Engineer: This site on a DUF6984 domain-containing protein from Prevotellaceae mixes acidic, basic and aromatic side chains. How does an antibody Fv cover the greasy parts without burying unpaired charges?

Target: MAIEYKNTIRRPTLEELLLIEYLAQKGQYRLEADWQQSIWVEPITEERMGPIAIAMNNGVPQKNIRSYWIADCHFYDEDGMGVAAYLLVDGTRSLCELDLWKYDDTEILSLPSSTDKFEDIPMGKSFKRW

Starting Fv: VH: EVQLQQSGAELVKPGASVKISCKASGYVFTLRDMNWVKQSRGKSLEWIGYIEPRIGETNYNQRFKGKATLTVDKSSSTAYIQLNSLTSEDSAVYYCARGPHRQSGILDYWGQGTSVTVSS VL: DIVMTQTTSSLSASLGDRVTISCRASQDIYETLNWYQQKPDGTVKLLLYYTNILYSGVPSRFSGSGSGTDYSLTISNLEPEDIATYYCQQSYSDTVTFGGGTKLEIK

Predicted complex (target, then binder):
Amino acid sequence: MAIEYKNTIRRPTLEELLLIEYLAQKGQYRLEADWQQSIWVEPITEERMGPIAIAMNNGVPQKNIRSYWIADCHFYDEDGMGVAAYLLVDGTRSLCELDLWKYDDTEILSLPSSTDKFEDIPMGKSFKRW
Amino acid sequence: EVQLQQSGAELVKPGASVKISCKASGYVFTLRDMNWVKQSRGKSLEWIGYIEPRIGETNYNQRFKGKATLTVDKSSSTAYIQLNSLTSEDSAVYYCARGPHRQSGILDYWGQGTSVTVSS
Amino acid sequence: DIVMTQTTSSLSASLGDRVTISCRASQDIYETLNWYQQKPDGTVKLLLYYTNILYSGVPSRFSGSGSGTDYSLTISNLEPEDIATYYCQQSYSDTVTFGGGTKLEIK
């Protein structure tokens, strides 16, 4: 039953698509009508749930590029610990990464399946570098 | 438990170079920035720069460009600072410090510090 | 660079006192101000970030406030373990800078 975290290029999960879409809207990133059919991801971390590299338009995810976040949010993991999520673009403003930070640095157990679980980061101000 | 273990004190001569290590444990090393901070005797803290271990990208305080070089060894979860062309002005305690998320500038875990003494 | 100024270089206070340590930035840093404690043995710990958010495991007697260029750290009910030097630090700019530190001594 464990999710396979090999560094392999795959389609996003439904939960990943939900989070990416939520953050894209928050960050004013335009998603094309068929974007879900041409997005590919690759896990950045081995052996645990964590950040994923993103490629739009049937491109190849790139894990080792400079990136800039455009939106963030917060949700609670199954154990009650907070997780910050960040959506990033590359230098051409194409989506390139979904980053995740669990506040106590323990393993992320799951991503939410409903947008009503997403909140503004409780630290007050969001910031972005783009 | 997050830990940053630094290498031991260094006594070096002017003109030499020194390389300080910072071994990280208790978190995924490649997901957090590693920062370095200098503290001269009886003085405030000076930020040297950070390295993003996953991609090897560095950002230096302009005052330390040419003096400091930041590197990582991902396989051993170890960050390094190399200090070149040492002078007495480089005598200080050097800390590694982790950022909780990328490019935040917040330093949530610190190493124990490494004393560097430059003397003739 | 953004200059961070802690005009008080040392403070003396009694156990149980409430003290306030001030920090001023040379420009607006939009509450992107963090506080660190350095013990006499050199150990450094994060206390607060984003002006007033308490870092995990830090006692609630520590609190922060401020906006614009003026910030403060308040320590209530001083305990012997609070003997330390306290540094403010801005993380708004790409170049992080620290204040000069305020050494707290307990008489």
């Amino acid at each position: 039953m464990a999710i396979e975290y090999k560094n392999t290029i795959r389609r996003p999960t439904l939960e990943e698509l939900l989070l990416i879409e939520y953050l894209a809207q928050k960050g004013q990133y335009r998603l094309e009508a068929d974007w879900q059919q041409s997005i590919w991801v690759e896990p950045i971390t081995e052996e645990r749930m964590g950040p994923i590299a993103i490629a739009m338009n049937n491109g190849v995810p790139q894990k080792n590029i400079r990136s800039y976040w455009i939106a963030d949010c917060h949700f609670y993991d199954e154990d009650g610990m907070g997780v910050a999520a960040y959506l990033l673009v590359d230098g051409t403003r194409s989506l390139c990464e979904l980053d995740l930070w669990k506040y106590d640095d323990t393993e992320i157990l799951s991503l939410p399946s409903s947008t009503d679980k997403f909140e503004d980061i409780p630290m007050g101000k969001s910031f972005k570098r783009w | 438990e997050v830990q940053l273990q630094q290498s031991g004190a260094e006594l070096v001569k002017p003109g030499a170079s020194v390389k300080i290590s910072c071994k990280a444990s208790g978190y995924v090393f490649t997901l957090r920035d590693m920062n370095w901070v200098k503290q001269s005797r009886g003085k405030s803290l000076e930020w040297i720069g950070y390295i993003e271990p996953r991609i090897g990208e560095t950002n230096y305080n302009q005052r330390f460009k040419g003096k400091a070089t930041l590197t990582v060894d991902k396989s051993s979860s170890t960050a390094y600072i190399q200090l070149n062309s040492l002078t007495s002005e480089d005598s200080a305690v050097y800390y590694c410090a982790r950022g909780p998320h990328r490019q935040s500038g917040i330093l949530d875990y610190w190493g124990q510090g490494t004393s560097v003494t430059v003397s003739s | 660079d953004i200059v961070m100024t802690q005009t008080t270089s040392s403070l003396s206070a009694s156990l149980g006192d409430r003290v306030t340590i001030s920090c001023r930035a040379s420009q607006d840093i939009y509450e992107t101000l963090n506080w660190y404690q350095q013990k006499p043995d050199g150990t450094v710990k994060l206390l607060l970030y984003y002006t007033n958010i308490l870092y995990s495991g830090v006692p609630s007697r520590f609190s922060g406030s401020g906006s614009g260029t003026d910030y403060s750290l308040t320590i209530s009910n001083l305990e012997p373990e609070d003997i330390a030097t306290y540094y403010c630090q801005q993380s708004y700019s790409d170049t992080v800078t620290f204040g000069g530190g305020t050494k707290l001594e307990i008489k």

Analyst: We can compare variants with a reference, the best design so far. All structures and effects come from comparing predicted interfaces, not from measurement. Numbering is sequential along each chain.

Engineer: Heavy Arg54 in CDR-H2 forms a salt bridge with target Glu97 and a hydrogen bond to the target's Lys63 backbone. What happens to binding with R54Y?

Analyst: Predicted binding falls sharply, and the variant has no reliable pose. Tyrosine lacks the charge to pair with Glu97, which is the likely problem.

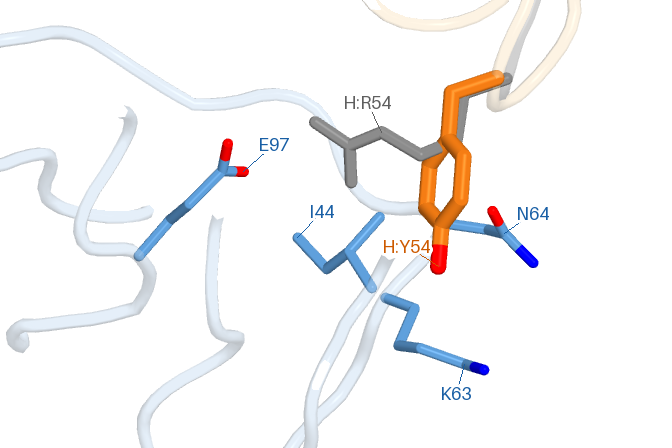
Heavy R54Y laid onto the reference pose, with the old side chain gray, the new one orange, and target Ile44, Lys63, Asn64 and Glu97 blue. Only one of the repeated predictions is pictured each time, with dashes for its possible hydrogen bonds; the description keeps to bonds found in a majority of the models.

Engineer: Heavy Thr30 in CDR-H1 has no stable target contact. Does T30I make the antibody bind better?

Analyst: Yes, predicted binding goes up, and this becomes the reference. The pose shifts, but Ile30 finds no lasting partner either, so its contacts don't explain the gain.

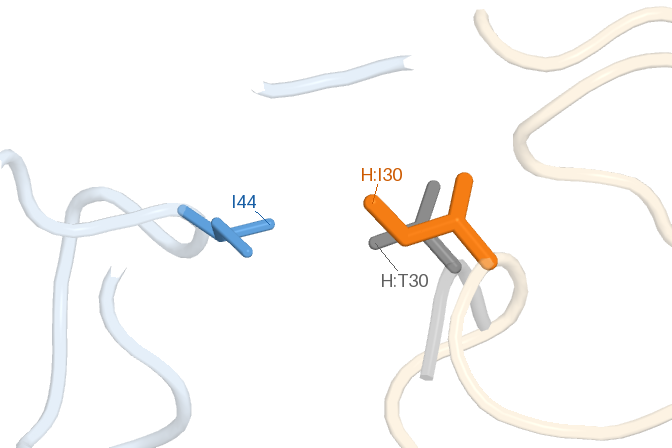
Heavy T30I, with target Ile44.

Engineer: Heavy Arg54 now rests against target Ile44 and still pairs with Glu97. Does R54L favour binding or disfavour it?

Analyst: It strongly disfavours it in the prediction, leaving no dependable pose. Both an aromatic and an aliphatic replacement fail, which suggests that this position needs arginine's charge and reach.

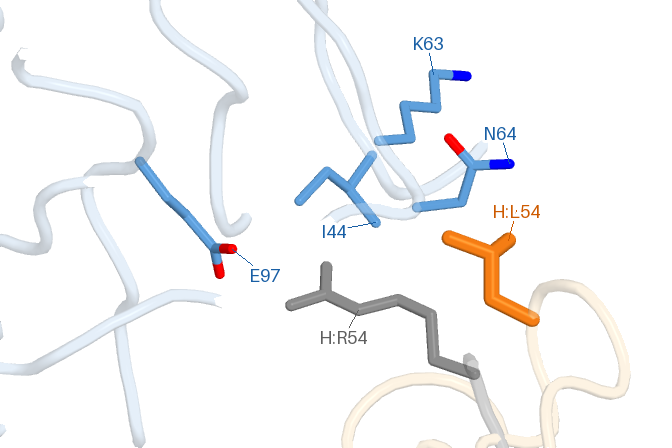
Heavy R54L, with target Ile44, Lys63, Asn64 and Glu97.

Engineer: Heavy Gln103 in CDR-H3 makes no consistent contact in the reference. What does Q103F do?

Analyst: Predicted binding stays put, so Gln103 remains. The pose moves and the ring only grazes target Phe127, probably burying too little surface to matter.

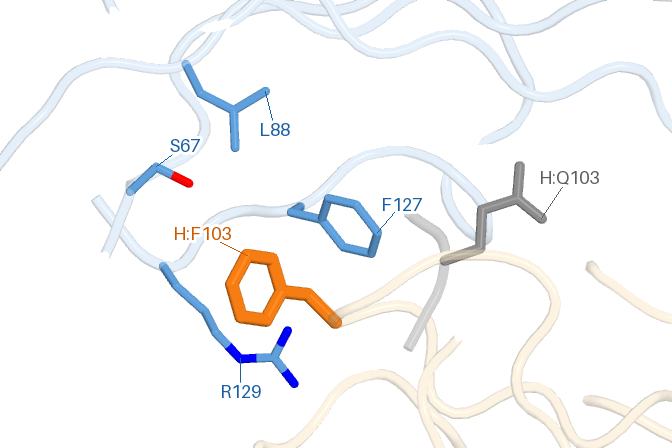
Heavy Q103F, with the old binder laid onto the new pose, and target Ser67, Leu88, Phe127 and Arg129.

Engineer: Heavy Leu31 lies against target Thr45 and Pro51, and light Tyr50 in CDR-L2 against target Met123 and Gly124. Do heavy L31I and light Y50F improve binding?

Analyst: No, it is predicted to be far worse, with no trustworthy pose. Moving a branch and removing a hydroxyl look conservative, but either could disturb a close fit, and this pair doesn't separate them.

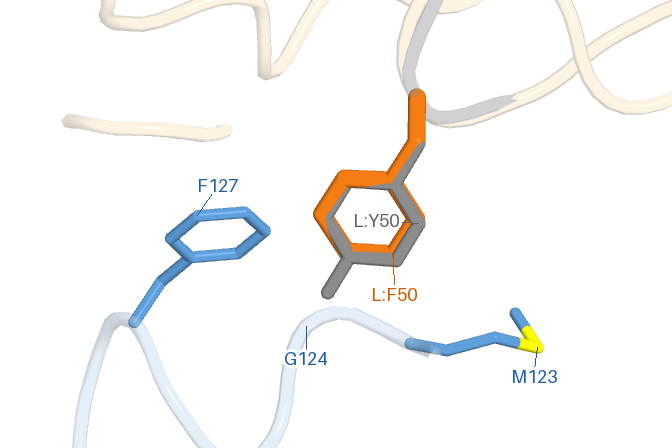
Light Y50F laid onto the reference pose, with target Met123, Gly124 and Phe127.

Engineer: In CDR-H3, heavy His101 touches target Tyr86 and Trp101 and hydrogen-bonds to Asp99. Heavy Arg102 pairs with target Glu97 and Asp99. Are H101W and R102V together favourable or unfavourable?

Analyst: Very unfavourable for modelled binding, and no convincing pose emerges. Valine cannot balance the acids, and tryptophan may be too large for the histidine's place. Either could be responsible.

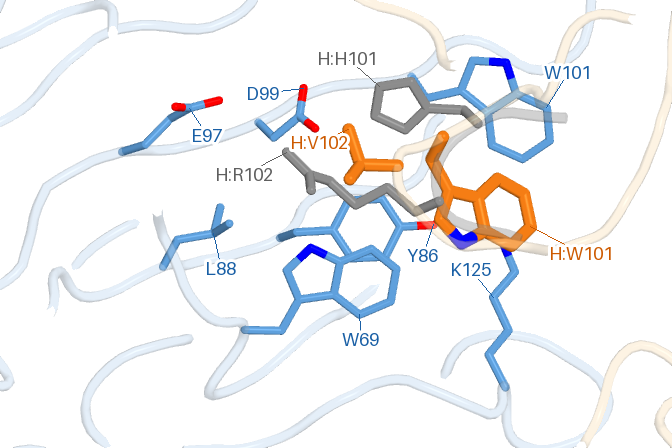
Heavy H101W and R102V, with target Tyr86, Glu97, Asp99 and Trp101.

Engineer: Heavy Glu57 in CDR-H2 forms a salt bridge with target Arg66, while heavy Gln103 has no regular partner. What happens with E57M and Q103D?

Analyst: Computed binding is about the same, and the reference stands. In a shifted pose, Met57 lies along target Arg66 and Asp103 brushes target Phe127 and Lys128. Heavy Ile55 also meets Arg66, and heavy Arg102 meets target Leu88. The added packing may offset the lost salt bridge.

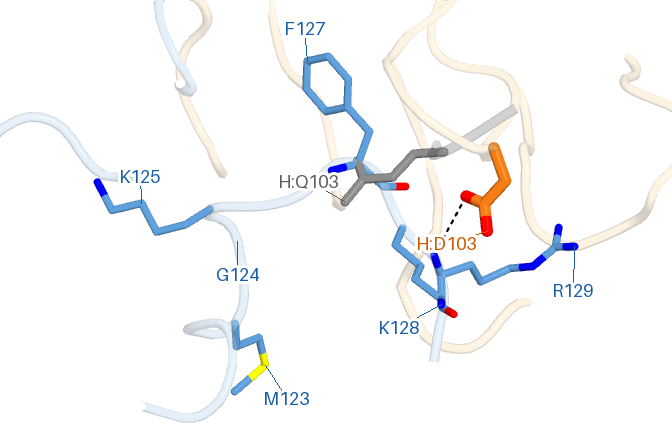
Heavy Q103D, with target Lys125, Phe127, Lys128 and Arg129.

Engineer: Heavy Arg102 holds target Glu97 and Asp99, and light Tyr50 covers target Met123 and Gly124. Is binding better with heavy R102F and light Y50Q?

Analyst: No, it is expected to be much weaker. The pose changes, with Phe102 against target Trp69, Leu88 and Asp99, and Gln50 keeping only Gly124. Heavy Arg32 gains contact with target Trp101, while heavy His101 loses target Tyr86. The new packing apparently cannot repay the combined losses.

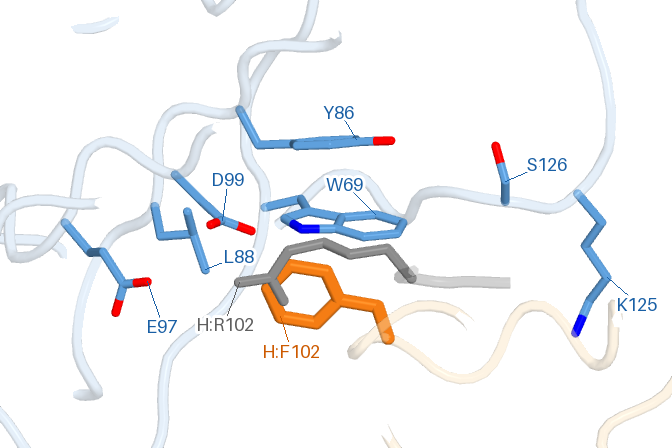
Heavy R102F, with target Trp69, Leu88, Glu97 and Asp99.

Engineer: Heavy Arg32 in CDR-H1 pairs with target Asp105, and heavy His101 engages target Tyr86, Asp99 and Trp101. Do R32Y and H101F help or hurt?

Analyst: They hurt predicted binding badly, and the pose is uncertain. Phenylalanine cannot make histidine's hydrogen bond, nor tyrosine the salt bridge. Both variants replacing His101 fare poorly, though each carries another mutation.

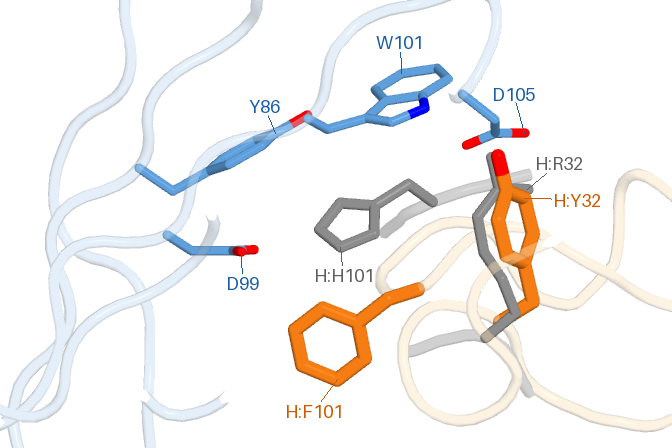
Heavy H101F and R32Y laid onto the reference pose, with target Tyr86, Asp99, Trp101 and Asp105.

Engineer: Neither heavy Pro100 in CDR-H3 nor light Thr32 in CDR-L1 touches the target consistently in the reference. What follows from heavy P100M with light T32Y?

Analyst: Predicted binding increases, and both join T30I in the reference. Met100 settles against target Trp101, while Tyr32 has no firm contact. As the pose adjusts, heavy Arg102 reaches target Phe127, and light framework Tyr49 hydrogen-bonds to target Lys125. Flexible, polarisable methionine suits an indole ring and may contribute, but neither mutation is isolated.

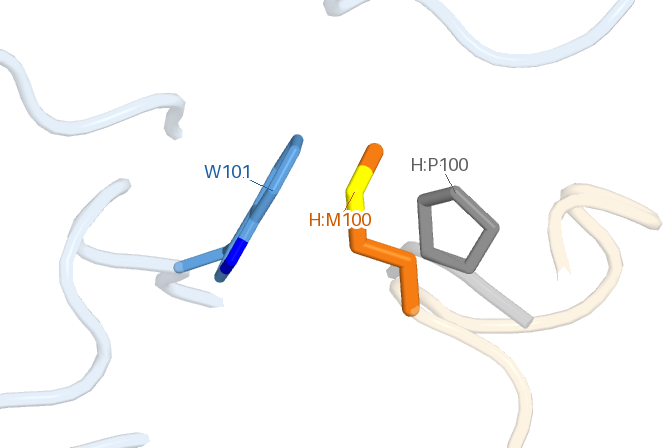
Heavy P100M, with target Trp101.

Engineer: Besides its salt bridges, heavy Arg102 now hydrogen-bonds to target Ser67 and touches Phe127. Light Tyr50 still covers target Met123 and Gly124. Do heavy R102D and light Y50R strengthen binding?

Analyst: No, computed binding drops steeply. The pose shifts, Asp102 holds no contact, and Arg50 retains only Gly124, although heavy Ser104 picks up target Phe127. Repulsion from target Glu97 and Asp99 is plausible, and losing the tyrosine ring may add to the cost.

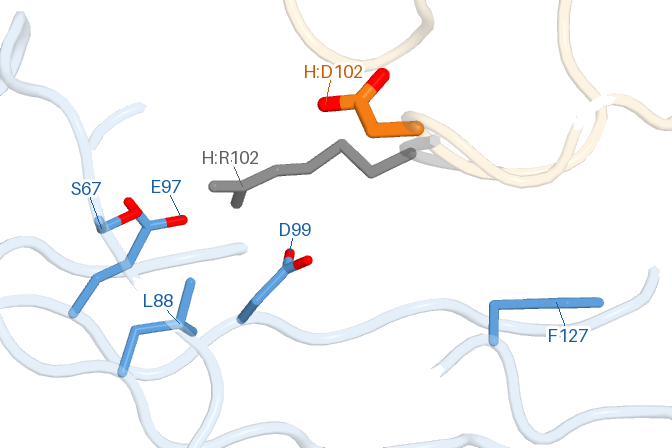
Heavy R102D, with target Ser67, Glu97, Asp99 and Phe127.

Engineer: Heavy Leu31 sits on target Thr45 and Pro51, and heavy Ile55 in CDR-H2 on target Asn64 and Ile65. Do L31I and I55L favour binding or disfavour it?

Analyst: They are predicted to disfavour it heavily. Leu55 keeps the same partners, but Ile31 loses Thr45, and heavy Arg102 loses its bond to target Ser67. These swaps exchange isomers, so shape is the likely issue. L31I appears in two poor variants, which makes it a suspect without proving the case.

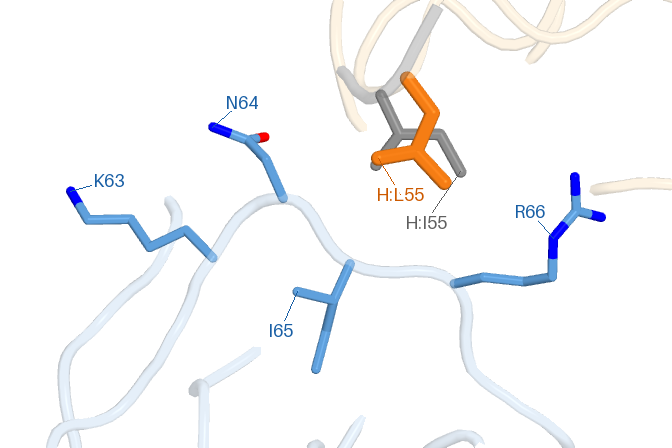
Heavy I55L, with target Lys63, Asn64, Ile65 and Arg66.

Engineer: What happens with heavy L31T alone, at that same contact with target Thr45 and Pro51?

Analyst: Modelled binding decreases, so Leu31 stays. Thr31 loses Pro51 and only skims Thr45, though heavy Glu57 gains packing against target Arg66. Threonine and isoleucine both branch next to the backbone, so leucine's more distant branch may fit this target loop better.

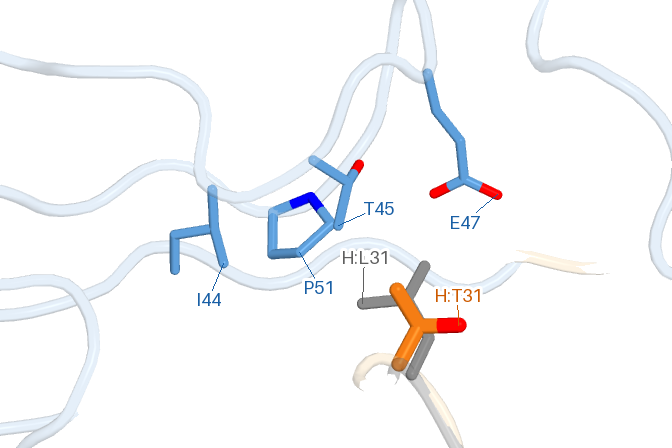
Heavy L31T, with target Ile44, Thr45, Glu47 and Pro51.

Engineer: Heavy Arg32 pairs with target Asp105, while light Tyr30 in CDR-L1 has no settled contact. Does the antibody bind better with heavy R32S and light Y30E?

Analyst: Yes, predicted binding rises, and both enter the reference. Ser32 has no steady partner, but Glu30 forms a salt bridge with target Lys128. Heavy Val28 and Glu57 gain packing against target Arg48 and Arg66 respectively, and heavy His101 regains its hydrogen bond to target Asp99. Together these may outweigh the lost bridge, though neither mutation can take sole credit.

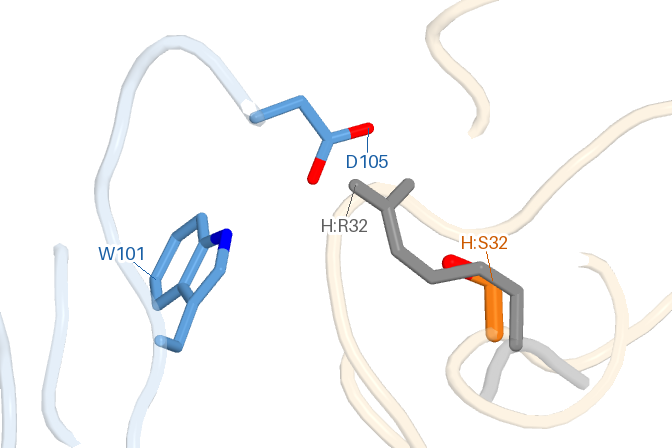
Heavy R32S, with target Trp101 and Asp105.

Engineer: Which design is best overall?

Analyst: That one, carrying heavy T30I, R32S and P100M with light Y30E and T32Y. Its interface is confidently modelled, and its predicted binding is far better than the start's.

Its sequence: VH: EVQLQQSGAELVKPGASVKISCKASGYVFILSDMNWVKQSRGKSLEWIGYIEPRIGETNYNQRFKGKATLTVDKSSSTAYIQLNSLTSEDSAVYYCARGMHRQSGILDYWGQGTSVTVSS VL: DIVMTQTTSSLSASLGDRVTISCRASQDIEEYLNWYQQKPDGTVKLLLYYTNILYSGVPSRFSGSGSGTDYSLTISNLEPEDIATYYCQQSYSDTVTFGGGTKLEIK

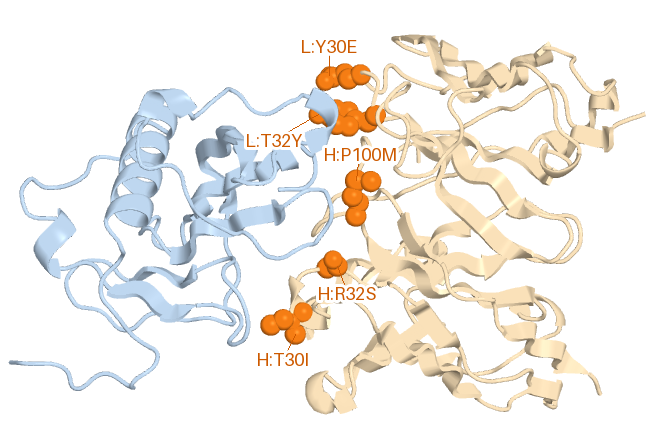
The final complex, with the target pale blue, the binder pale orange and side chains that differ from the start as orange spheres.

Engineer: So what does this target want from a binder?

Analyst: The predictions favour positive charge facing its acids: heavy Arg54 at target Glu97, heavy Arg102 at Glu97 and Asp99, and heavy Arg98 at Asp105. The evidence is cleanest for Arg54, since Arg102 changes only alongside other mutations and Arg98 never changes.

Around those charges, they favour well-fitted packing: heavy Leu31 on target Pro51, heavy Ile55 on target Asn64 and Ile65, and heavy Met100 and His101 on target Trp101, with the histidine also bonding to Asp99. On the light chain, Tyr50 covers target Met123 and Gly124, and acidic Glu30 meets target Lys128. In the final model, light Tyr32 also lies against Lys128 and hydrogen-bonds to the target's Ser126 backbone.

Heavy positions 57 and 103 appear tolerant. The predictions argue against hydrophobic or acidic replacements for the arginines facing Glu97, and against branching next to the backbone at heavy 31. Less certainly, they also disfavour larger rings at heavy 101 and replacing light Tyr50.